# Building a minibinder against an acidic, histidine-lined strand of acireductone dioxygenase

The target is human-type acireductone dioxygenase, a metal-dependent enzyme of the methionine salvage pathway. The chemical problem is a mixed surface. One target strand offers His88, Leu89, His90 and Leu91, with backbone groups free to pair with a binder strand. Around it sit the acids Glu86, Glu87, Asp92, Glu94 and Asp112, while Arg108, Arg196 and Arg200 add positive charge nearby. A binder has to pair with the strand, fit its side chains into what room is left, and place each charge near the right partner.

Target sequence: MVQAWYMDESTADPRKPHRAQPDRPVSLEQLRTLGVLYWKLDADKYENDPELEKIRKMRNYSWMDIITICKDTLPNYEEKIKMFFEEHLHLDEEIRYILEGSGYFDVRDKEDKWIRISMEKGDMITLPAGIYHRFTLDEKEQWEVEHLDQGSGSSGQSHQGADCWPARAGPRGEDGGGCCPVFLTLSTGKQQAQVRPSVRNPF

The starting point was a 72-residue minibinder. Its strand 4 (Ala50 to Val52) ran along the target strand, its helix 1 (Ser60 to Leu70) faced Asp112, Tyr132 and Leu89, and its strand 3 (Arg40 to Asn44) lay near the target's Arg196 and Arg200.

Starting design: RRRRRGGSERFYVVPAPDPQAPPHIEVFASVDEDGEPVARIEQNQNTGPAVVTPTEPPTSQDRRLIREALAQ

Computed backbone of the complex, before any changes:
Amino acid sequence: MVQAWYMDESTADPRKPHRAQPDRPVSLEQLRTLGVLYWKLDADKYENDPELEKIRKMRNYSWMDIITICKDTLPNYEEKIKMFFEEHLHLDEEIRYILEGSGYFDVRDKEDKWIRISMEKGDMITLPAGIYHRFTLDEKEQWEVEHLDQGSGSSGQSHQGADCWPARAGPRGEDGGGCCPVFLTLSTGKQQAQVRPSVRNPF
Amino acid sequence: RRRRRGGSERFYVVPAPDPQAPPHIEVFASVDEDGEPVARIEQNQNTGPAVVTPTEPPTSQDRRLIREALAQ
Repeated sequence: MVQAWYMDESTADPRKPHRAQPDRPVSLEQLRTLGVLYWKLDADKYENDPELEKIRKMRNYSWMDIITICKDTLPNYEEKIKMFFEEHLHLDEEIRYILEGSGYFDVRDKEDKWIRISMEKGDMITLPAGIYHRFTLDEKEQWEVEHLDQGSGSSGQSHQGADCWPARAGPRGEDGGGCCPVFLTLSTGKQQAQVRPSVRNPF
Repeated sequence: RRRRRGGSERFYVVPAPDPQAPPHIEVFASVDEDGEPVARIEQNQNTGPAVVTPTEPPTSQDRRLIREALAQ
């Protein structure tokens, strides 16, 4: 079940939940008033999913890209993670669909307050044109990084393969799940834009 | 600004250092030649999604100014 909440005022560690105190949950109906729509799909079917195809046609999404956030294979991972969390907006409506893993998408409400949306595999939202937003990994990745890199330091670099597992550690993770968070992005781009190099910040 | 803008009064096309990379657009709050841009627009080949990023972490006023510039 997708969840959303107003964030607290802390600027520490963006991967923590940052729930407001007292708790201020945000409903899907409230997100819809901001233009953020939600679907739950079967992410294992994404390559040939009639439900995804219906959404693409209904909203005229013609451009797509797949982004894999894997410490082992994403060049300049730490710099890119920071860049993904820079507040920005898009000129076109875009979809964010989690194929593997989880993460947070934060959006500004009409009073410029942050709402955090916790998304997992199979969750898909729209981000309307002009909404300020940002993206961060959640504690599943932060927990692995902190375990490897904290304290005595240098121990994190060679164990970065474990960060690709959605389970807490190593191959003994839950049901041997996927490796890294994987996102499919869709937009209302022009027909000729179906294959292109990625922009600097895909989120 | 240090040079005249092409296109609209608030938008300036900045050529990419790599000729194969697309240019980006600097967005200004006013037509003042000496002002600093408030945001940049990056787009792949004019056909993909455009991303608008404030040049500094934005305040509420910065967010409004950027939206106003984009609405022109």

The structures, and the direction of every change in binding, were computed and have not been checked by experiment. Each variant below is compared with the working design, meaning the best one so far.

## 1. E42M

This variant replaced Glu42, on strand 3 of the binder, with methionine. It is expected to be a much weaker binder, so the working design stayed as it was. Glu42 had rested against the target's Arg200 and formed a salt bridge with it. The model of the variant did not settle into a dependable placement, so there are no new contacts to read. A likely reason is charge: methionine is about as long as glutamate but has no negative charge to offer an arginine.

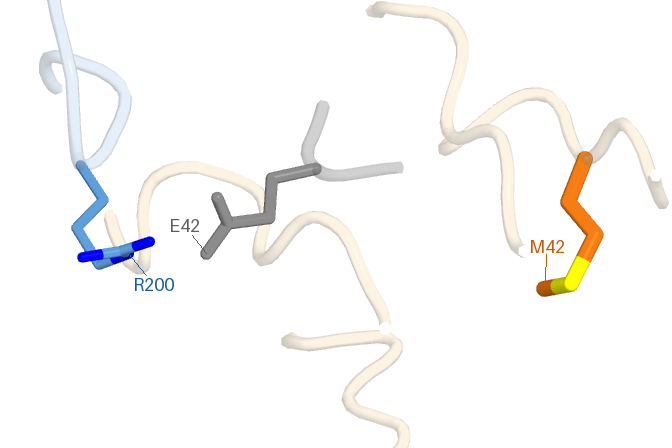
E42M, with the old side chain in gray, the new one in orange and the target's Arg200 in blue, the variant laid onto the earlier design's pose. In every panel, a dashed line is a polar contact in that particular model; the text goes by what most predictions agree on, which may be fewer bonds.

## 2. R63P

Here Arg63, on helix 1, became proline. The variant is expected to be a much weaker binder, and the replacement was not kept. Arg63 was the busiest side chain in the interface: it formed salt bridges with the target's Glu87 and Asp112 and lay against Asp112 and Tyr132, while its backbone hydrogen-bonded to Tyr132. Its one awkward neighbor was Arg108, which carries the same charge. No reliable pose came out for Pro63. The loss probably reflects the missing positive charge, which two target acids had been sharing.

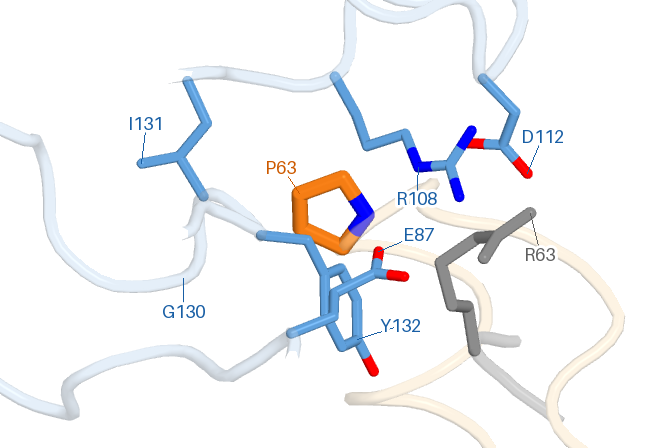
R63P, the variant laid onto the earlier design's pose, with the target's Glu87, Arg108, Asp112, Gly130, Ile131 and Tyr132.

## 3. A50P/R67V

Two replacements came together: Ala50, on strand 4, became proline, and Arg67, on helix 1, became valine. The pair is expected to be a much weaker binder, and the working design did not change. Ala50 had made backbone hydrogen bonds to His90 and Leu91 and touched Leu91. The Arg67 side chain had hydrogen-bonded to the backbone of Gly130 and lain against Tyr132. The model gave no trustworthy position for either new residue. Valine is nonpolar and cannot replace arginine's hydrogen bond, which may have contributed, but this variant cannot divide the blame between the two sites.

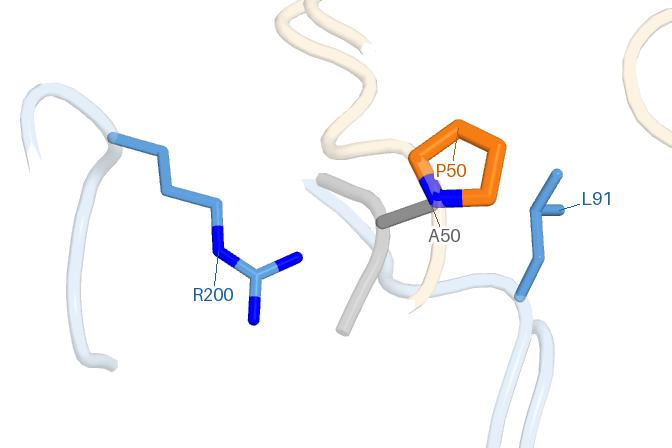
The A50P replacement, with the target's Leu91 and Arg200.

## 4. A50E/P54Y

This variant put glutamate at position 50 and tyrosine at position 54, both on strand 4. It too is expected to be a much weaker binder, and neither replacement was carried forward. Ala50 held the backbone hydrogen bonds to His90 and Leu91 described above, whereas Pro54 only grazed Glu87, His88 and Tyr132. The predicted complex was too uncertain to show what Glu50 or Tyr54 would touch. Both new side chains are larger than the ones they replaced, so crowding against the target strand is a reasonable suspicion, though which site mattered more is unknown.

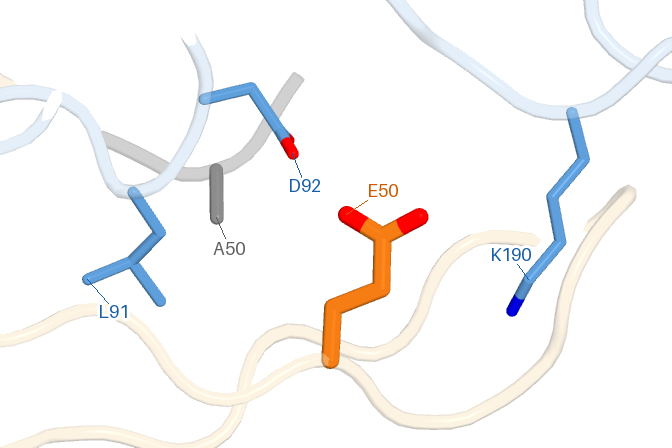
The A50E replacement, the variant laid onto the earlier design's pose, with the target's Leu91, Asp92 and Lys190.

## 5. P54R

Pro54 was replaced again, this time alone and by arginine. The variant is expected to be a much weaker binder, and proline stayed in the working design. The old residue had only slight contact with Glu87, His88 and Tyr132, and the new one had no pose that could be relied on. On charge alone, an arginine near Glu87 might have looked promising. The contacts do not explain why it fared so badly.

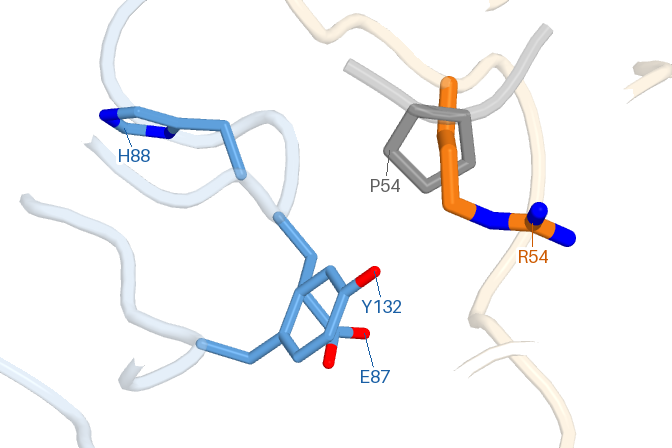
P54R, with the target's Glu87, His88 and Tyr132.

## 6. N44A/A50L

Asn44, on strand 3, became alanine, and Ala50 became leucine. Together they are expected to make a much weaker binder, so both were dropped. Asn44 had lain against the target's Arg196, and Ala50 had paired with the target strand through its backbone. Neither new residue could be placed with confidence. Leucine is considerably bulkier than alanine, which may not suit the close approach at position 50, but the loss of Asn44 could also have played a part.

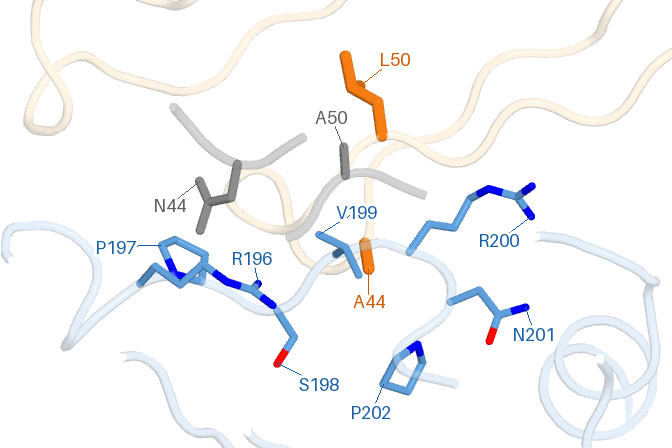
N44A and A50L, the variant laid onto the earlier design's pose, with the target's Arg196 to Pro202.

## 7. T47E

Thr47, in the loop before strand 4, became glutamate. This variant is expected to bind about as strongly as the working design, which was left unchanged. Thr47 had made only marginal contact with the target's Lys190. Glu47 reached Lys190 and Arg196, again only marginally. The charges are well matched, but contact this slight probably gives them little to work with.

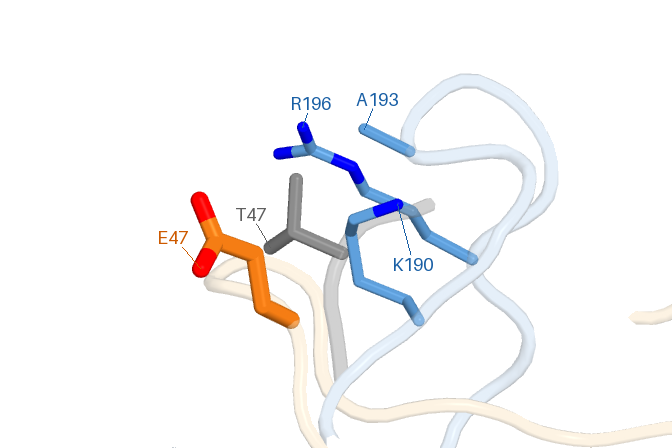
T47E, with the target's Lys190, Ala193 and Arg196.

## 8. E42Y/R67H

Glu42 became tyrosine and Arg67 became histidine. The double variant is expected to be a much weaker binder, and the working design kept both original residues. Glu42 had its salt bridge with Arg200. Arg67 had its side-chain hydrogen bond to the backbone of Gly130 and its contact with Tyr132. With no firm pose for the variant, the fate of these contacts is unknown. Tyrosine, like the methionine tried earlier, lacks the negative charge that faced Arg200; that fits the result, but R67H may have done some or all of the harm.

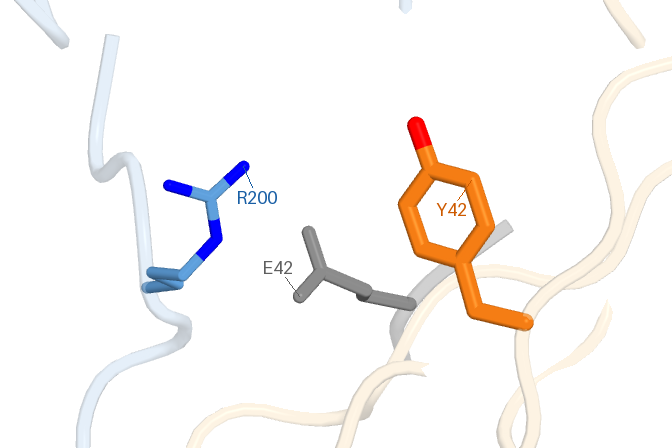
The E42Y replacement, the variant laid onto the earlier design's pose, with the target's Arg200.

## 9. N44D

Asn44 was replaced by aspartate, a side chain of nearly the same size that adds a negative charge. The variant is expected to be neither stronger nor weaker to any real degree, and asparagine was retained. Asn44 had lain against Arg196; Asp44 lay against Val199 instead. One modest contact seems to have been exchanged for another, and the new charge found no listed partner.

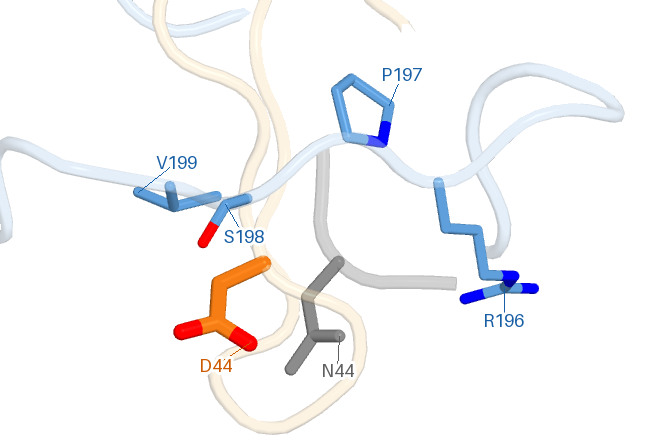
N44D, with the target's Arg196, Pro197, Ser198 and Val199.

## 10. R40E

Arg40, on strand 3, became glutamate, reversing its charge. The variant is expected to be a much weaker binder, and arginine remained in place. This is a surprise on simple electrostatic grounds, because Arg40 sat close to the target's Arg200, and a negative charge there should have eased the repulsion. The modelled pose was too unsure to show where Glu40 went, and the known contacts offer no explanation.

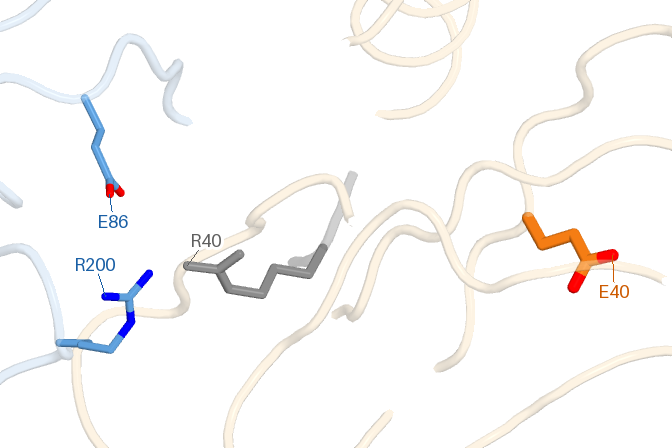
R40E, the variant laid onto the earlier design's pose, with the target's Glu86 and Arg200.

## 11. A50V

Ala50 was replaced on its own, by valine. The variant is expected to be a much weaker binder, so alanine stayed. The original residue had its backbone hydrogen bonds to His90 and Leu91 and its small methyl group against Leu91. The model could not place Val50 dependably. Because nothing else changed, this variant ties a large predicted loss to position 50 itself, and the likeliest reason is size: valine is only modestly larger than alanine, yet even that seems too much.

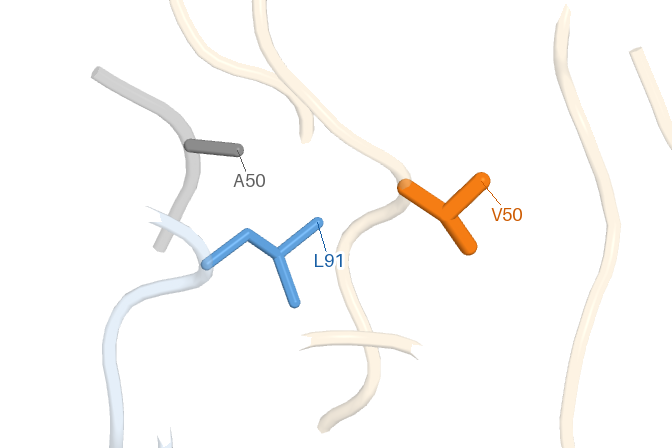
A50V, the variant laid onto the earlier design's pose, with the target's Leu91.

## 12. P54K

Lysine took the place of Pro54. The variant is expected to be a much weaker binder, and the working design kept its proline. As with arginine at this site, a positive charge was brought near Glu87, and again no dependable pose resulted. Pro54 itself had little contact with the target, so the contacts do not show why the position is so sensitive.

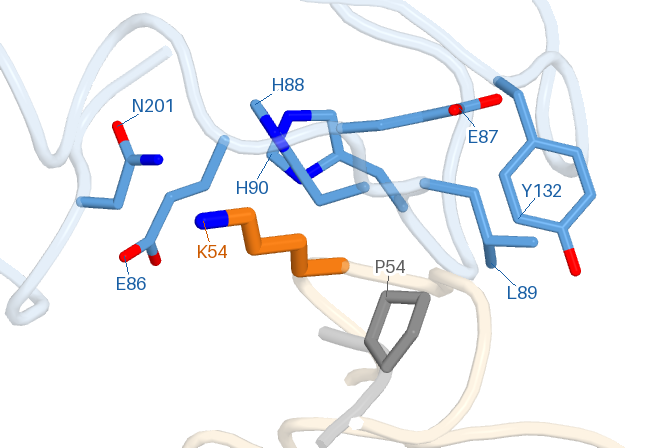
P54K, the variant laid onto the earlier design's pose, with the target's Glu86, Glu87, His88, Leu89, His90, Tyr132 and Asn201.

## 13. P49D/A50G

Two neighbors on strand 4 changed together: Pro49 became aspartate and Ala50 became glycine. The variant is expected to be a stronger binder, and both replacements entered the working design. Pro49 had lain against the target's Trp63 and Glu94. In the shifted pose, Asp49 hydrogen-bonded to His90 and, through its side chain, to the backbone of Leu91 and Asp92, despite sitting near the like charge of Asp92. Gly50 kept the backbone pairing with Leu91 but not the hydrogen bond to His90, and the binder's Asn46 came to rest on Trp63. The new polar contacts of Asp49 plausibly helped, and glycine is smaller still than alanine, but the two effects were never separated.

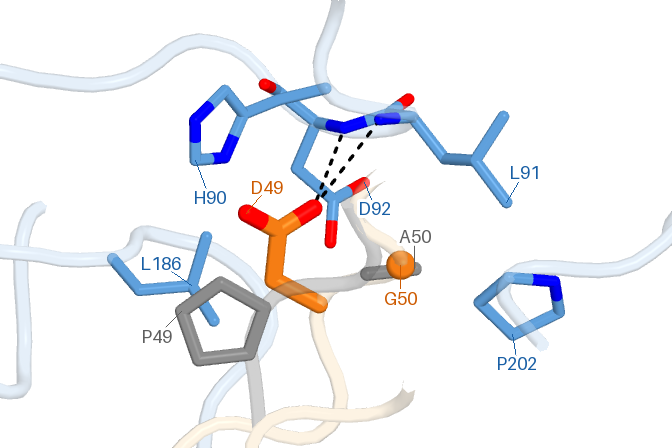
P49D and A50G, the old binder laid onto the new pose, with the target's His90, Leu91, Asp92, Leu186 and Pro202.

## 14. Q43H/I66T

From the updated working design, Gln43, on strand 3, became histidine and Ile66, on helix 1, became threonine. The variant is expected to be a weaker binder, and neither replacement was adopted. Gln43 had lain against the target's Phe203, while His43 held no lasting contact. Thr66 gained contact with Leu89 and Gly130, where Ile66 had only skimmed Tyr132. The pose moved, and Thr53, Pro54 and Pro58 of the binder picked up contacts with His88 or Tyr132. Against that, the backbone hydrogen bond from Arg63 to Tyr132 and the side-chain one from Arg67 to the backbone of Gly130 disappeared, as did Ile41's contact with Phe203. Losing those two polar contacts probably outweighed the added packing.

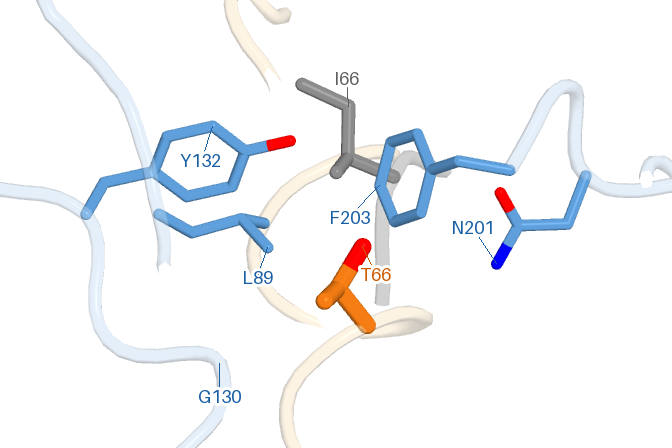
The I66T replacement, the old binder laid onto the new pose, with the target's Leu89, Gly130, Tyr132, Asn201 and Phe203.

## 15. S60H

Ser60, at the start of helix 1, became histidine. The variant is expected to bind about equally well, and serine was kept. Ser60 had hydrogen-bonded to the target's Asp112. His60 retained that bond and also lay against Asp112, while a small shift of the pose cost Ile41 its contact with Phe203. The key polar contact survived the change, which may be why so little was gained or lost.

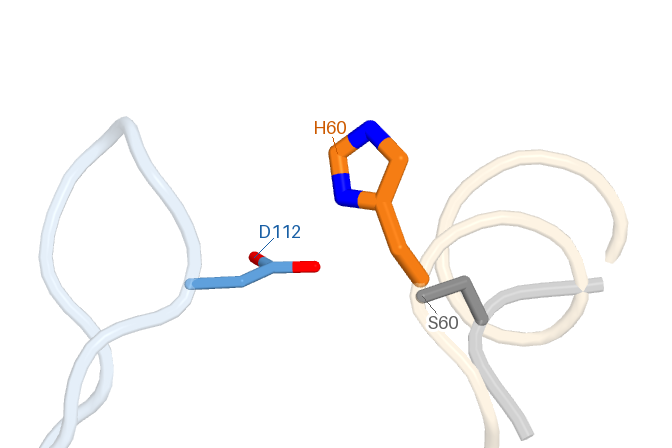
S60H, with the target's Asp112.

## 16. Q43H

Gln43 became histidine again, now with Ile66 left alone. The variant is expected to be a stronger binder, and His43 joined the working design. The contacts do not explain the gain: His43 had no steady partner on the target, and the shifted pose lost the contacts of Gln43 and Ile41 with Phe203, Asn46 with Trp63, and Asp49's packing on His90. The comparison does clarify the earlier pair, since Q43H is favorable alone. I66T therefore looks like the damaging half of that combination.

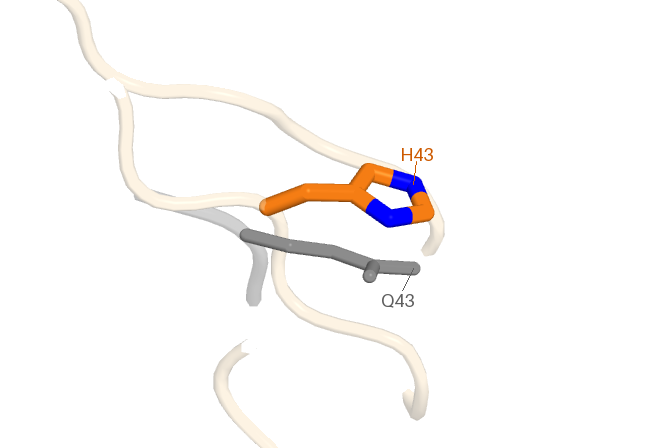
Q43H, the old binder laid onto the new pose, with no target residue close enough to be drawn.

## The final design

The best design carries P49D, A50G and Q43H, and is predicted to be a much stronger binder than the starting one.

Final design: RRRRRGGSERFYVVPAPDPQAPPHIEVFASVDEDGEPVARIEHNQNTGDGVVTPTEPPTSQDRRLIREALAQ

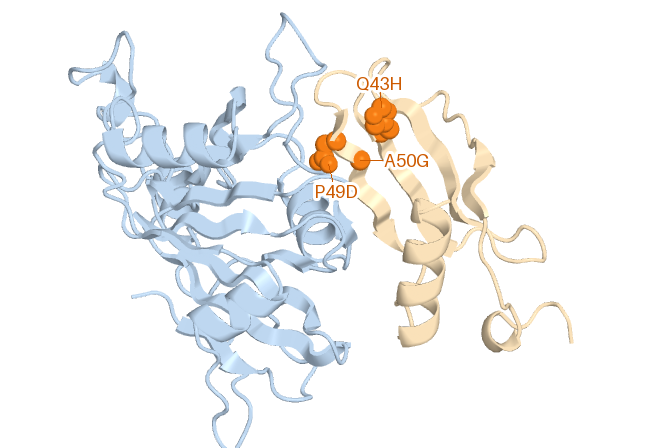
The whole final complex, with the target in pale blue, the binder in pale orange and the side chains that differ from the start shown as orange spheres.

## What this target wants from a binder

The predictions favor a binder strand that pairs closely with the target's Leu89 and Leu91 through its backbone. In the final model Gly50 and Val52 do this, with Val51 against His88 and His90. Position 50 calls for a very small side chain: valine alone was predicted to be very costly, the variants containing proline, glutamate or leucine there also fared badly, and glycine appeared in a favorable pair. Aspartate at position 49 belongs to that same pair, so its own value is unproven, and in the final model it sits near the like charges of Asp92 and Glu94.

On the helix, position 63 wants a positive charge that can reach Glu87 and Asp112. Arginine at 67 is worth keeping for its hydrogen bond to the backbone of Gly130, although it was replaced only alongside other residues. Position 60 needs a polar side chain that can hydrogen-bond to Asp112, and serine and histidine seem equally suitable. Leu70 supplies nonpolar contact with Leu89, and Ile66 is probably better left alone.

Elsewhere, the predictions advise against arginine or lysine at position 54, even with Glu87 nearby, and against reversing the charge of Arg40, though the contacts explain neither. A negative charge at 42 suited Arg200 in the starting pose, but that contact does not appear in the final model. Positions 44 and 47 tolerated an acidic side chain without benefit. Histidine at 43 is favored for reasons that remain unclear.